Side-chain edits in a minibinder against a peptidylprolyl isomerase

A tryptophan, the only one in the target sequence, marks the site on this peptidylprolyl isomerase. It belongs to a cluster of aliphatic and aromatic side chains, flanked by a glycine-rich loop and a pair of arginines. The binder is a 91-residue miniprotein that meets the site with its second and third helices. All structures and outcomes described here are computed predictions, and none has been measured.

Target sequence: MSLQVEVTQQGNGGREAKAGDSVSVHYRGTLASNGEKFDASYDRGRPLSFKLGAGQVIQGWDQGIKGMVVGEKRKLTIPPSLGYGDQKVGPIPAGSTLIFETELMAIN

Starting binder sequence: MTAFEKGAATLNRYGREILRLIEVYDHGDNRRKRQVVRELKRLEERHLEDAEEIDKKVDARGDKILDARLFILEVMLNYAIGYAEMELAAQ

A model of the two together, with the target as the first chain:
């Protein structure tokens, strides 16, 4: 399965995030297999900041967040090959398909 | 040493330092806890800078296995800093 990207909320009409931008993203992650949440940056009030397209995050994020406008929300369905692969990561079983609800908070 | 081996070694060092700082936080008074938060934030900056360099070298060889490790470490840092700041603000 390839990356699936669904825009779930339109952004503010500003510029699009592109490779090389420093971005700040809030997220809620769930397992596609059972709907269980494994993490949410909203719970700690601290978005994740990173350089887009620089391999600082999983490939599904680098691919799926490109083109977002501040205020935009996307649902990313990320196959294991674009996520954690065969690695077990805390509550995330090996070979998991991940669902991330992402919100672009800033382009810095 | 290959770019992959150097990248993996760097990430292992970051993982150990994060765990050490969490331990210091857990056993420190409020002054020590705030110092740890500052150190975690500095570590986060260095991690992101190093991650870009690691990715450039590893990506040139077509190996993306470290991208997941980089993300895990950044999430651990974000988690630790976020909850520490919430705890300290609640006092």
């Amino acid at each position: 399965m390839s990356l699936q990207v669904e825009v779930t909320q339109q952004g503010n009409g500003g510029r699009e995030a592109k490779a090389g931008d420093s971005v700040s993203v809030h997220y809620r992650g769930t397992l596609a297999s059972n709907g269980e949440k494994f993490d949410a940056s909203y719970d700690r009030g601290r978005p994740l900041s990173f350089k887009l397209g620089a391999g600082q995050v999983i490939q599904g994020w680098d691919q799926g967040i490109k083109g977002m406008v501040v205020g935009e929300k996307r649902k990313l369905t990320i196959p294991p090959s674009l996520g954690y692969g065969d690695q077990k990561v805390g509550p995330i079983p090996a070979g998991s398909t991940l669902i991330f609800e992402t919100e672009l908070m800033a382009i810095n | 040493m290959t770019a992959f081996e150097k990248g993996a070694a760097t990430l292992n060092r970051y993982g150990r330092e994060i765990l050490r700082l969490i331990e210091v936080y857990d056993h420190g008074d409020n002054r020590r806890k705030r110092q740890v938060v500052r150190e975690l934030k500095r570590l986060e900056e260095r991690h992101l800078e190093d991650a870009e360099e690691i990715d450039k070298k590893v990506d040139a060889r077509g190996d993306k296995i470290l991208d997941a490790r980089l993300f895990i470490l950044e999430v651990m840092l974000n988690y630790a800093i976020g909850y520490a700041e919430m705890e300290l603000a609640a006092q």

Each variant is made from the incumbent, the best design so far, and is compared with it. Edits are always in the binder, and target residues are identified as such.

(1) F71→Y is predicted to be deleterious. F71, on helix 3, nestles among target L48, V57, I58, W61 and Y84. Tyrosine keeps the ring but adds a hydroxyl, which may be costly to bury in such nonpolar surroundings. The variant cannot be placed reliably on the target, and the starting design remains the incumbent.

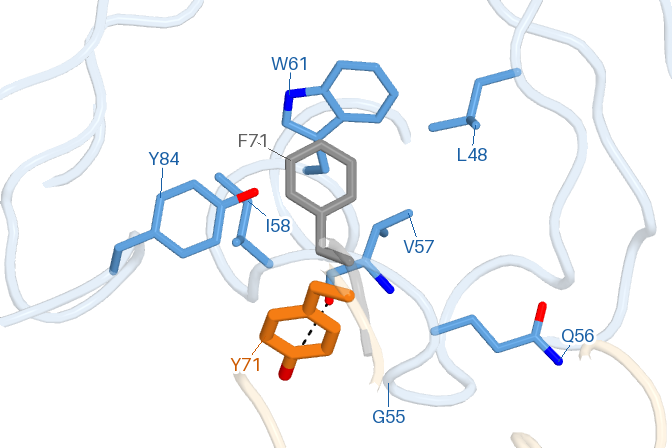
F71→Y among target L48, V57, I58, W61 and Y84, with the old side chain in gray, the new one in orange and target residues in blue. Here and below, any dashes link polar atoms that lie close in one sampled model; the discussion ignores those that don't recur across predictions.

(2) E44→D gives a large predicted loss. E44, on helix 2, forms a salt bridge with target R46. Aspartate has the same charge but is one methylene shorter, so reach is the likely problem, although its own contacts are uncertain.

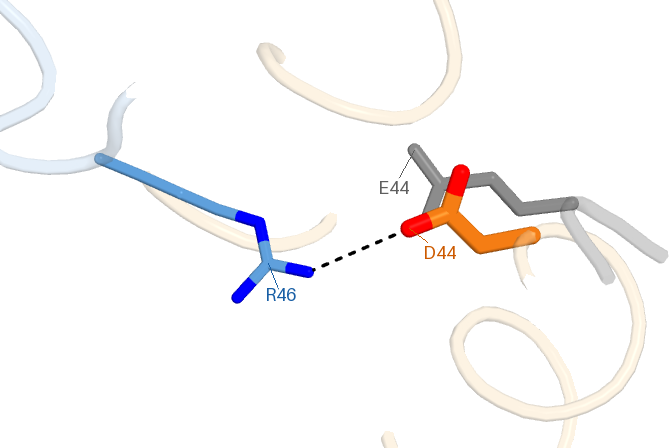
E44→D beside target R46.

(3) With E52→S/F71→Q/N78→W, predicted affinity falls steeply. In the incumbent, E52 on helix 2 pairs with target K51, and F71 occupies the hydrophobic cluster. N78 on helix 3 hydrogen-bonds to target R44 and to the backbone of target R46 and P47. The variant has no dependable binding geometry, and the loss cannot be apportioned among a removed charge, a removed ring and added bulk.

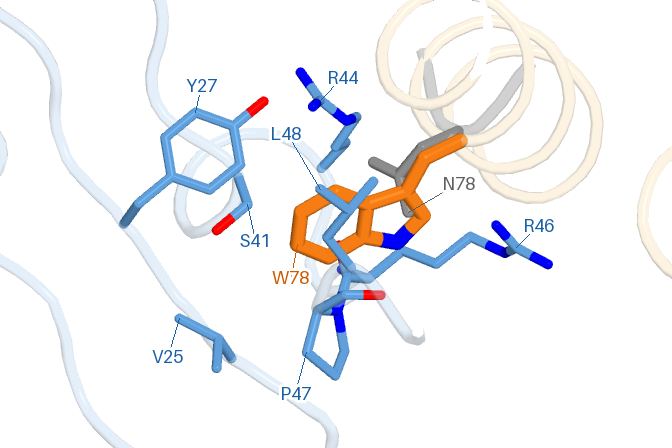
N78→W overlaid on the incumbent's pose, near target Y27, R44, R46, P47 and L48.

(4) E44→L/L48→P/V75→K is predicted to be strongly deleterious. Leucine cannot keep the salt bridge to target R46. Binder L48 lies against target Q56 and makes a backbone hydrogen bond with it, and proline could distort helix 2 there. V75, on helix 3, only grazes target Y27, D39 and L48, where a long, charged lysine may fit poorly. The new contacts are unresolved, so any of these could be responsible.

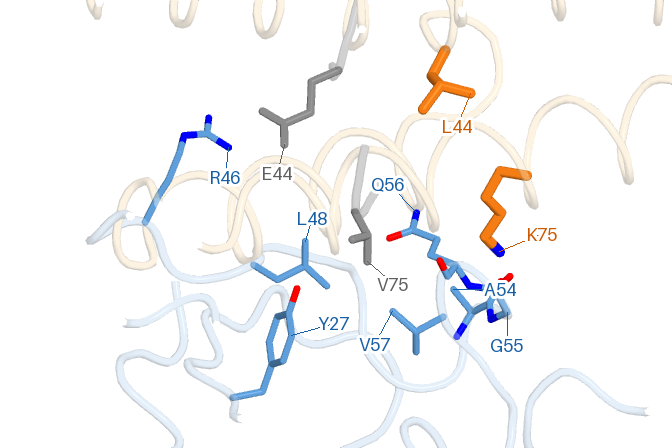
V75→K and E44→L superposed on the incumbent's pose, with target Y27, R46, L48 and Q56.

(5) N78→K is predicted to diminish binding sharply. The asparagine amide can both donate and accept hydrogen bonds, which suits target R44 and the neighbouring loop backbone. Lysine is longer, only donates, and would bring positive charge toward target R44 and R46. Its placement is uncertain, but this single edit suggests that the compact amide matters.

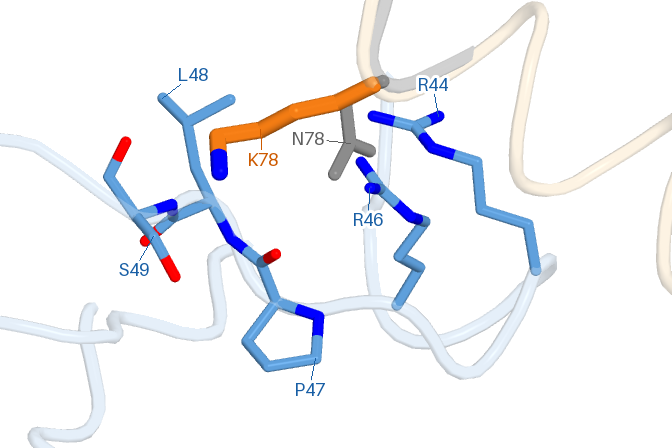
N78→K laid over the incumbent's pose, beside target R44, R46 and P47.

(6) The modelled interface deteriorates badly with A51→R/L70→R. A51 on helix 2 brushes target A54 and Q56, while L70 on helix 3 rests on that same glutamine. Two long cationic side chains might crowd the loop or repel each other, though no trustworthy pose is available to show either effect.

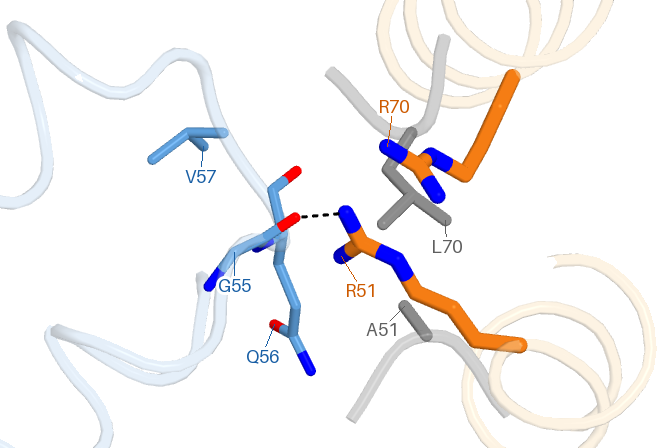
A51→R and L70→R near target G55, Q56 and V57.

(7) F71→I brings a large predicted loss. Isoleucine is hydrophobic, but it is smaller, β-branched and lacks the flat ring that contacts target W61 and Y84. Its fit is undetermined. Together with the milder loss for tyrosine, the result implies that the cluster selects for shape and size as well as nonpolar character.

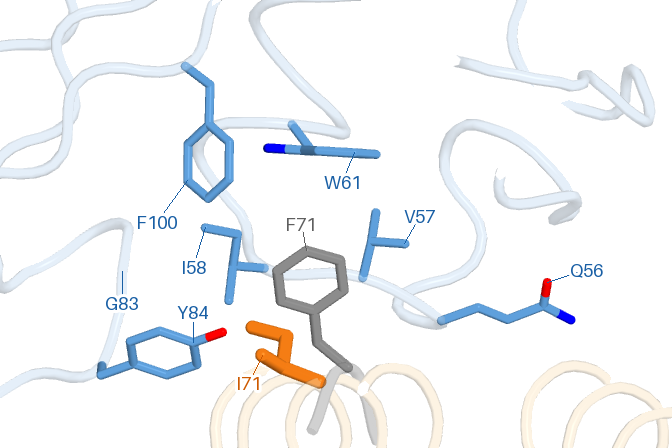
F71→I set into the incumbent's pose, among target V57, I58, W61, Y84 and F100.

(8) For L70→H/I81→L, predicted affinity falls markedly. Both positions are on helix 3, where L70 meets target Q56 and I81 lies along target R46. One edit introduces a polar ring and the other moves a branch point. With no reliable model of the complex, the contacts do not explain the size of the loss.

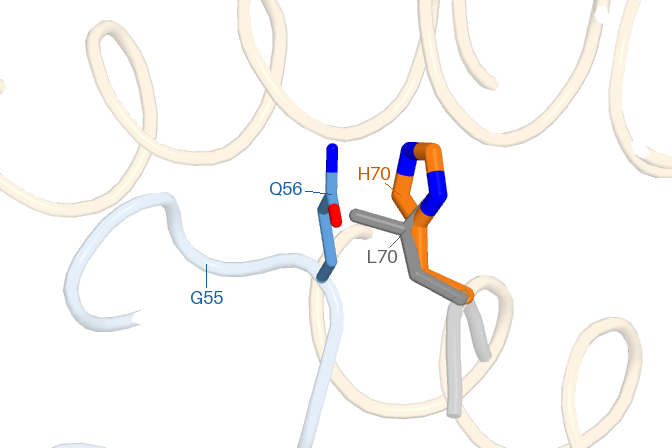
L70→H overlaid on the incumbent's pose, next to target G55 and Q56.

(9) F71→Y/M86→W is predicted to diminish binding. The hydroxyl returns to the ring that faces the hydrophobic cluster, and a rigid indole replaces the flexible M86, which leans on target R44 from late in helix 3. The resulting geometry is doubtful. Tyrosine alone gives a loss of similar grade, so little can be concluded about the tryptophan.

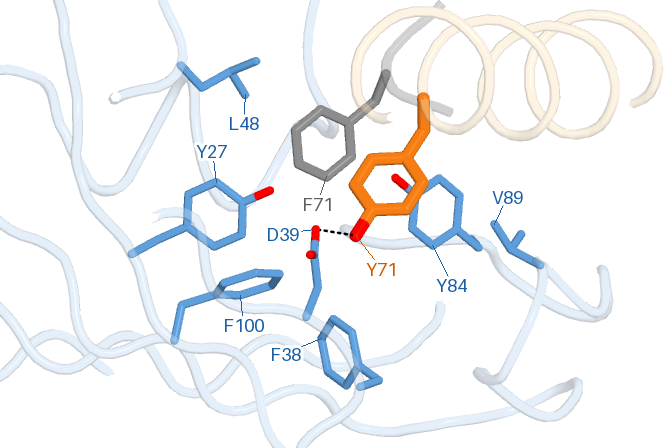
F71→Y with target Y27, F38, L48, Y84, V89 and F100.

(10) A51→S/I81→Y/M86→W is predicted to be highly deleterious. Serine adds a hydroxyl at the edge of the target's glycine-rich loop, and two large aromatics replace the side chains that support target R46 and R44. Rings can stack on arginine, but there may be too little room here. No credible pose emerges, and no single edit is isolated.

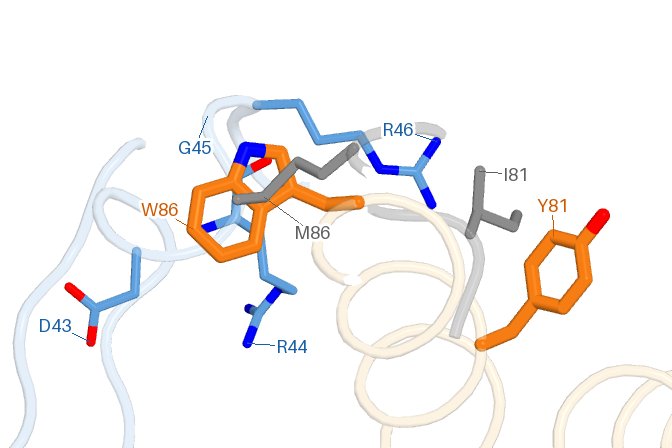
M86→W and I81→Y beside target D43, R44, G45 and R46.

(11) D63→Y/Y79→R gives a large predicted gain and becomes the incumbent. Both edits are on helix 3. D63 has no stable contact, whereas Y63 covers target G55 and hydrogen-bonds to its backbone, which glycine leaves accessible. R79 retains the contact that Y79 makes with target R44 and adds a salt bridge to target D39, despite the proximity of the two positive charges. Binder N78 loses its packing against target R46 but keeps its hydrogen bonds. Either new polar interaction, or both, could account for the gain.

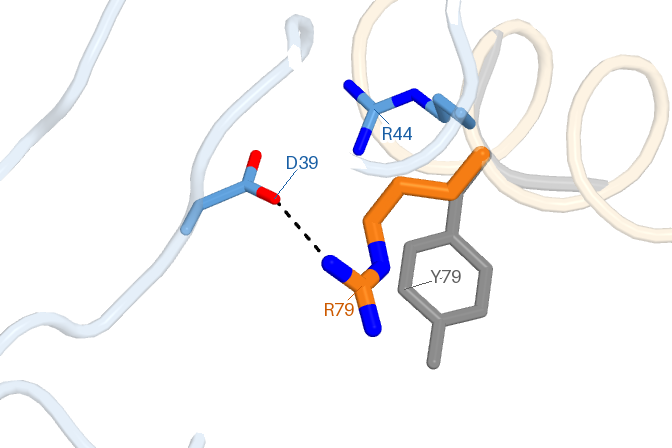
Y79→R with target D39 and R44.

(12) With D67→K/I72→L/G82→T, the modelled interface deteriorates severely. Along helix 3, D67 lies by target G55, I72 contacts target Y84 and V89, and G82 just reaches target R44 and R46. Charge reversal, altered branching and added bulk near the arginines are all possible causes, and the variant's position is too uncertain to separate them.

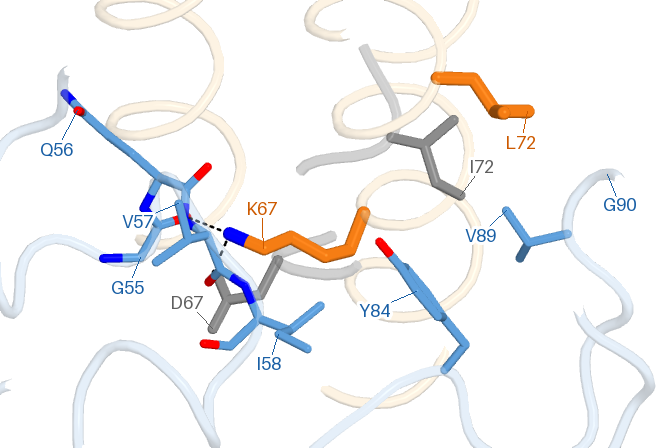
D67→K and I72→L near target G55, I58, Y84 and V89.

(13) Y63→M/N78→Y is predicted to diminish binding greatly. Methionine has no hydroxyl to offer the backbone of target G55, and tyrosine is probably too large to reproduce the asparagine's bonds to target R44, R46 and P47. Two hydrogen-bonding positions thus change at once, and the replacement contacts cannot be assigned.

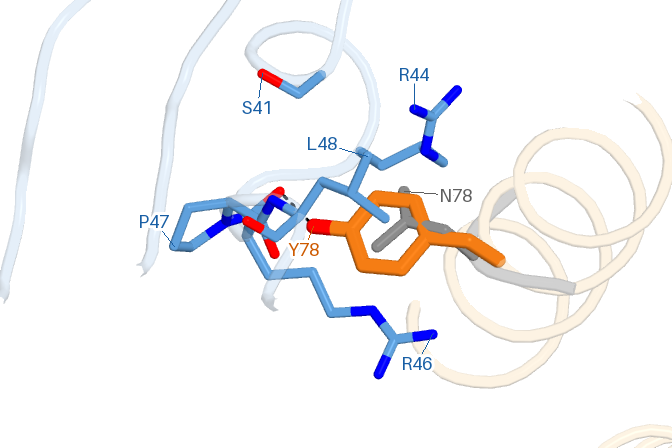
N78→Y beside target S41, R44, R46, P47 and L48.

(14) A large predicted loss follows N78→T/R79→L. Threonine is polar but shorter than asparagine, and may not span the distance to the backbone of target R46 and P47. Leucine cannot form the salt bridge with target D39. Both explanations are inferred from the incumbent, since the variant has no well-defined pose.

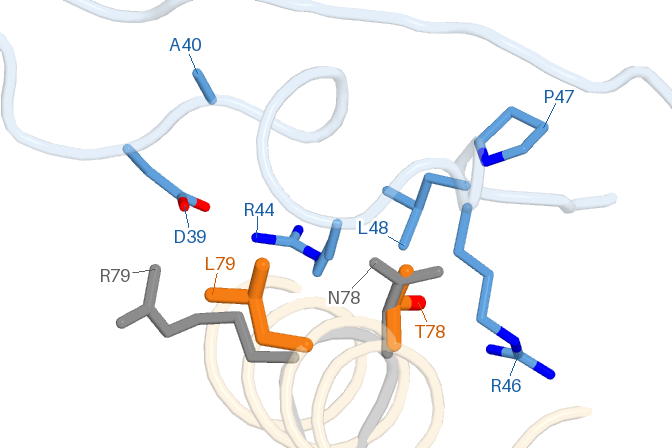
R79→L and N78→T superposed on the incumbent's pose, with target D39, R44, R46 and P47.

(15) D55→I is predicted to be strongly deleterious. In the incumbent, D55 on helix 2 makes only glancing contact with target A54, and the isoleucine cannot be located with confidence, so the contacts leave this result unexplained. One possibility is that a β-branched side chain sits awkwardly where the helix passes the loop.

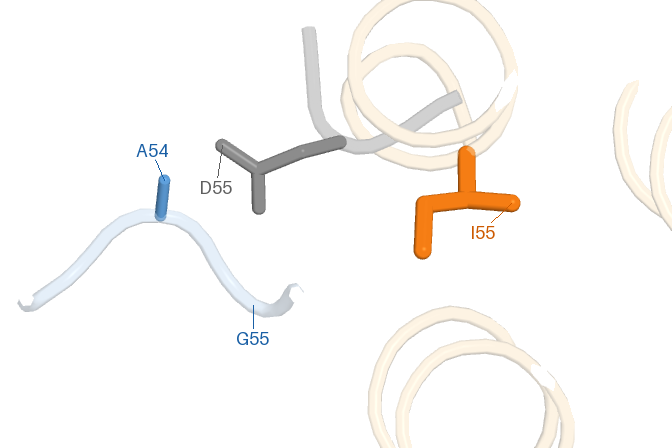
D55→I laid over the incumbent's pose, next to target A54 and G55.

(16) L70→A is predicted to boost binding substantially and is carried forward. In the incumbent, L70 only skims target G55 and Q56, and alanine keeps a light contact with the latter. The additions appear on helix 2, where E52 now presses against target A54 and D55 against target G55. A smaller side chain plausibly lets the binder settle closer to the loop, which would also fit the losses in variants carrying arginine or histidine here.

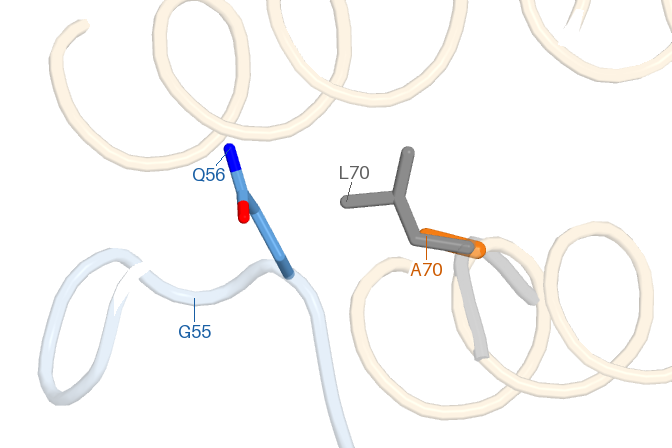
L70→A beside target G55 and Q56.

(17) Predicted affinity falls sharply with K64→Y/N78→Y/R79→W. Three aromatics on helix 3 replace a lysine that contacts target Q59, the hydrogen-bonding asparagine, and the arginine paired with target D39. The binding mode is unresolved. Every variant that replaces N78 fares much worse, but the other two edits may also contribute.

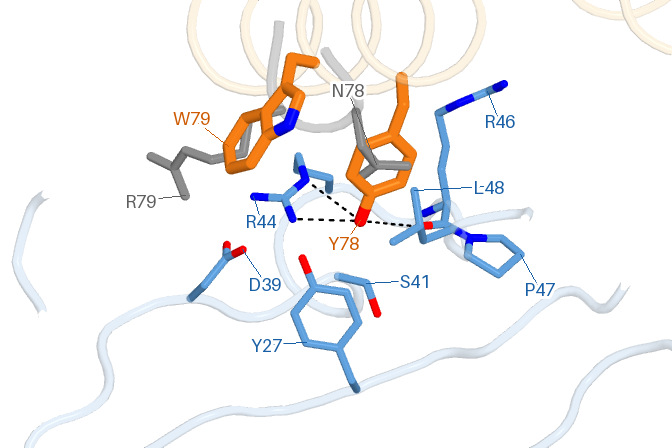
N78→Y and R79→W among target Y27, D39, R44, R46 and P47.

(18) E44→Q/E52→V/G82→S produces a large predicted loss. The first two edits remove the helix 2 charges that pair with target R46 and K51, and serine adds a side chain close to target R44 and R46. Loss of the salt bridges is a reasonable interpretation, although the edits are not separated and the new contacts are unknown.

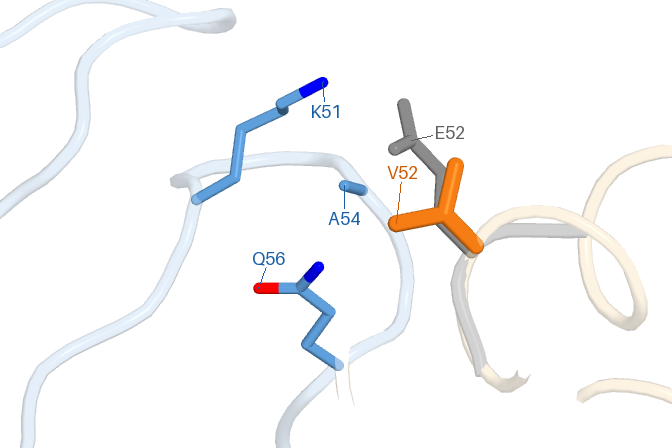
E52→V overlaid on the incumbent's pose, with target K51, A54 and Q56.

(19) D55→M/D67→S/E74→L is predicted to be beneficial, and all three edits are kept. M55 lies against target G55, where aspartate contacts both that glycine and target A54. S67 sits more firmly on target G55 than D67 does, and L74 on helix 3 gives target L48 a nonpolar partner in place of glutamate. Elsewhere, binder L48 gains contact with target F50, and binder Y63 with target Q59, while binder A51, K64 and A68 lose their packing against target Q56, Q59 and Y84, respectively. Removing three carboxylates that form no salt bridge with the target may make this face easier to bury, but no one edit can be credited. Given the result for isoleucine, hydrophobicity alone does not appear sufficient at position 55.

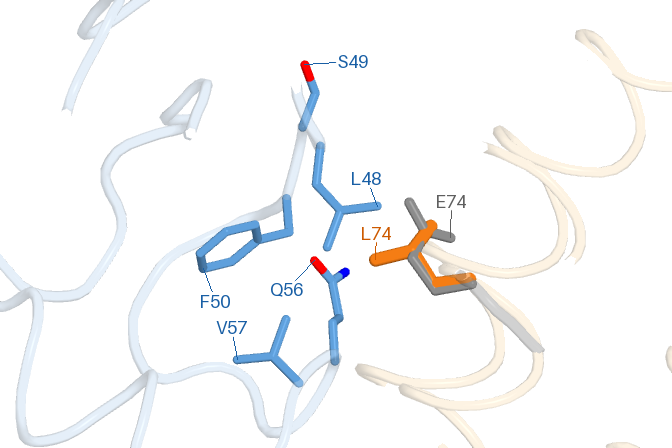
E74→L near target L48, F50, Q56 and V57.

The best design overall is variant 19, which carries D55→M/D63→Y/D67→S/L70→A/E74→L/Y79→R. It represents a large predicted gain over the start, and its interface is modelled with confidence.

Final binder sequence: MTAFEKGAATLNRYGREILRLIEVYDHGDNRRKRQVVRELKRLEERHLEDAEEIMKKVDARGYKILSARAFILLVMLNRAIGYAEMELAAQ

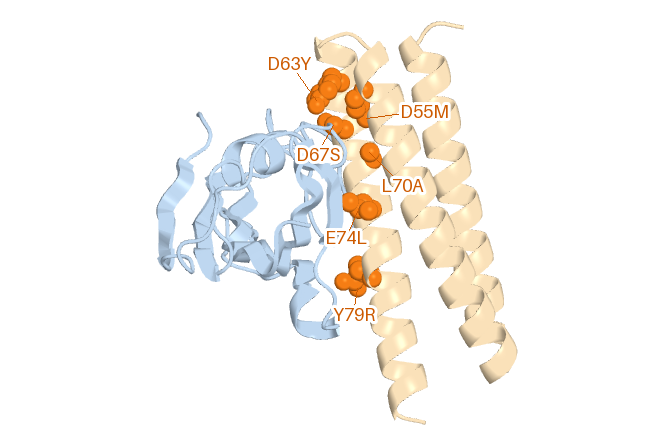
The whole final complex, with the target in pale blue, the binder in pale orange and the side chains that differ from the start as orange spheres.

For this target, the predictions favor a hydrophobic centre surrounded by closely fitted polar contacts. Phenylalanine at binder position 71 suits the cluster around target W61, supported by I72 against target Y84 and V89 and by leucines at 48 and 74. Asparagine at 78 supplies a compact amide for the target's arginine-bearing segment, and glutamate at 44 has the length to reach target R46. The best design also pairs E52 with target K51 and R79 with target D39, and bonds Y63 to the backbone of target G55, although these positions are tested only alongside other edits. Beside the glycine-rich loop, alanine is favored over leucine at 70, and M55 and S67 are accommodated in combination with L74.

The predictions disfavor adding a hydroxyl or removing the ring at 71, shortening the acid at 44, replacing the asparagine at 78, and placing isoleucine at 55. On the weaker evidence of combined edits, they also argue against bulky polar residues at 70, proline within helix 2, and larger side chains at 51, 81 and 82.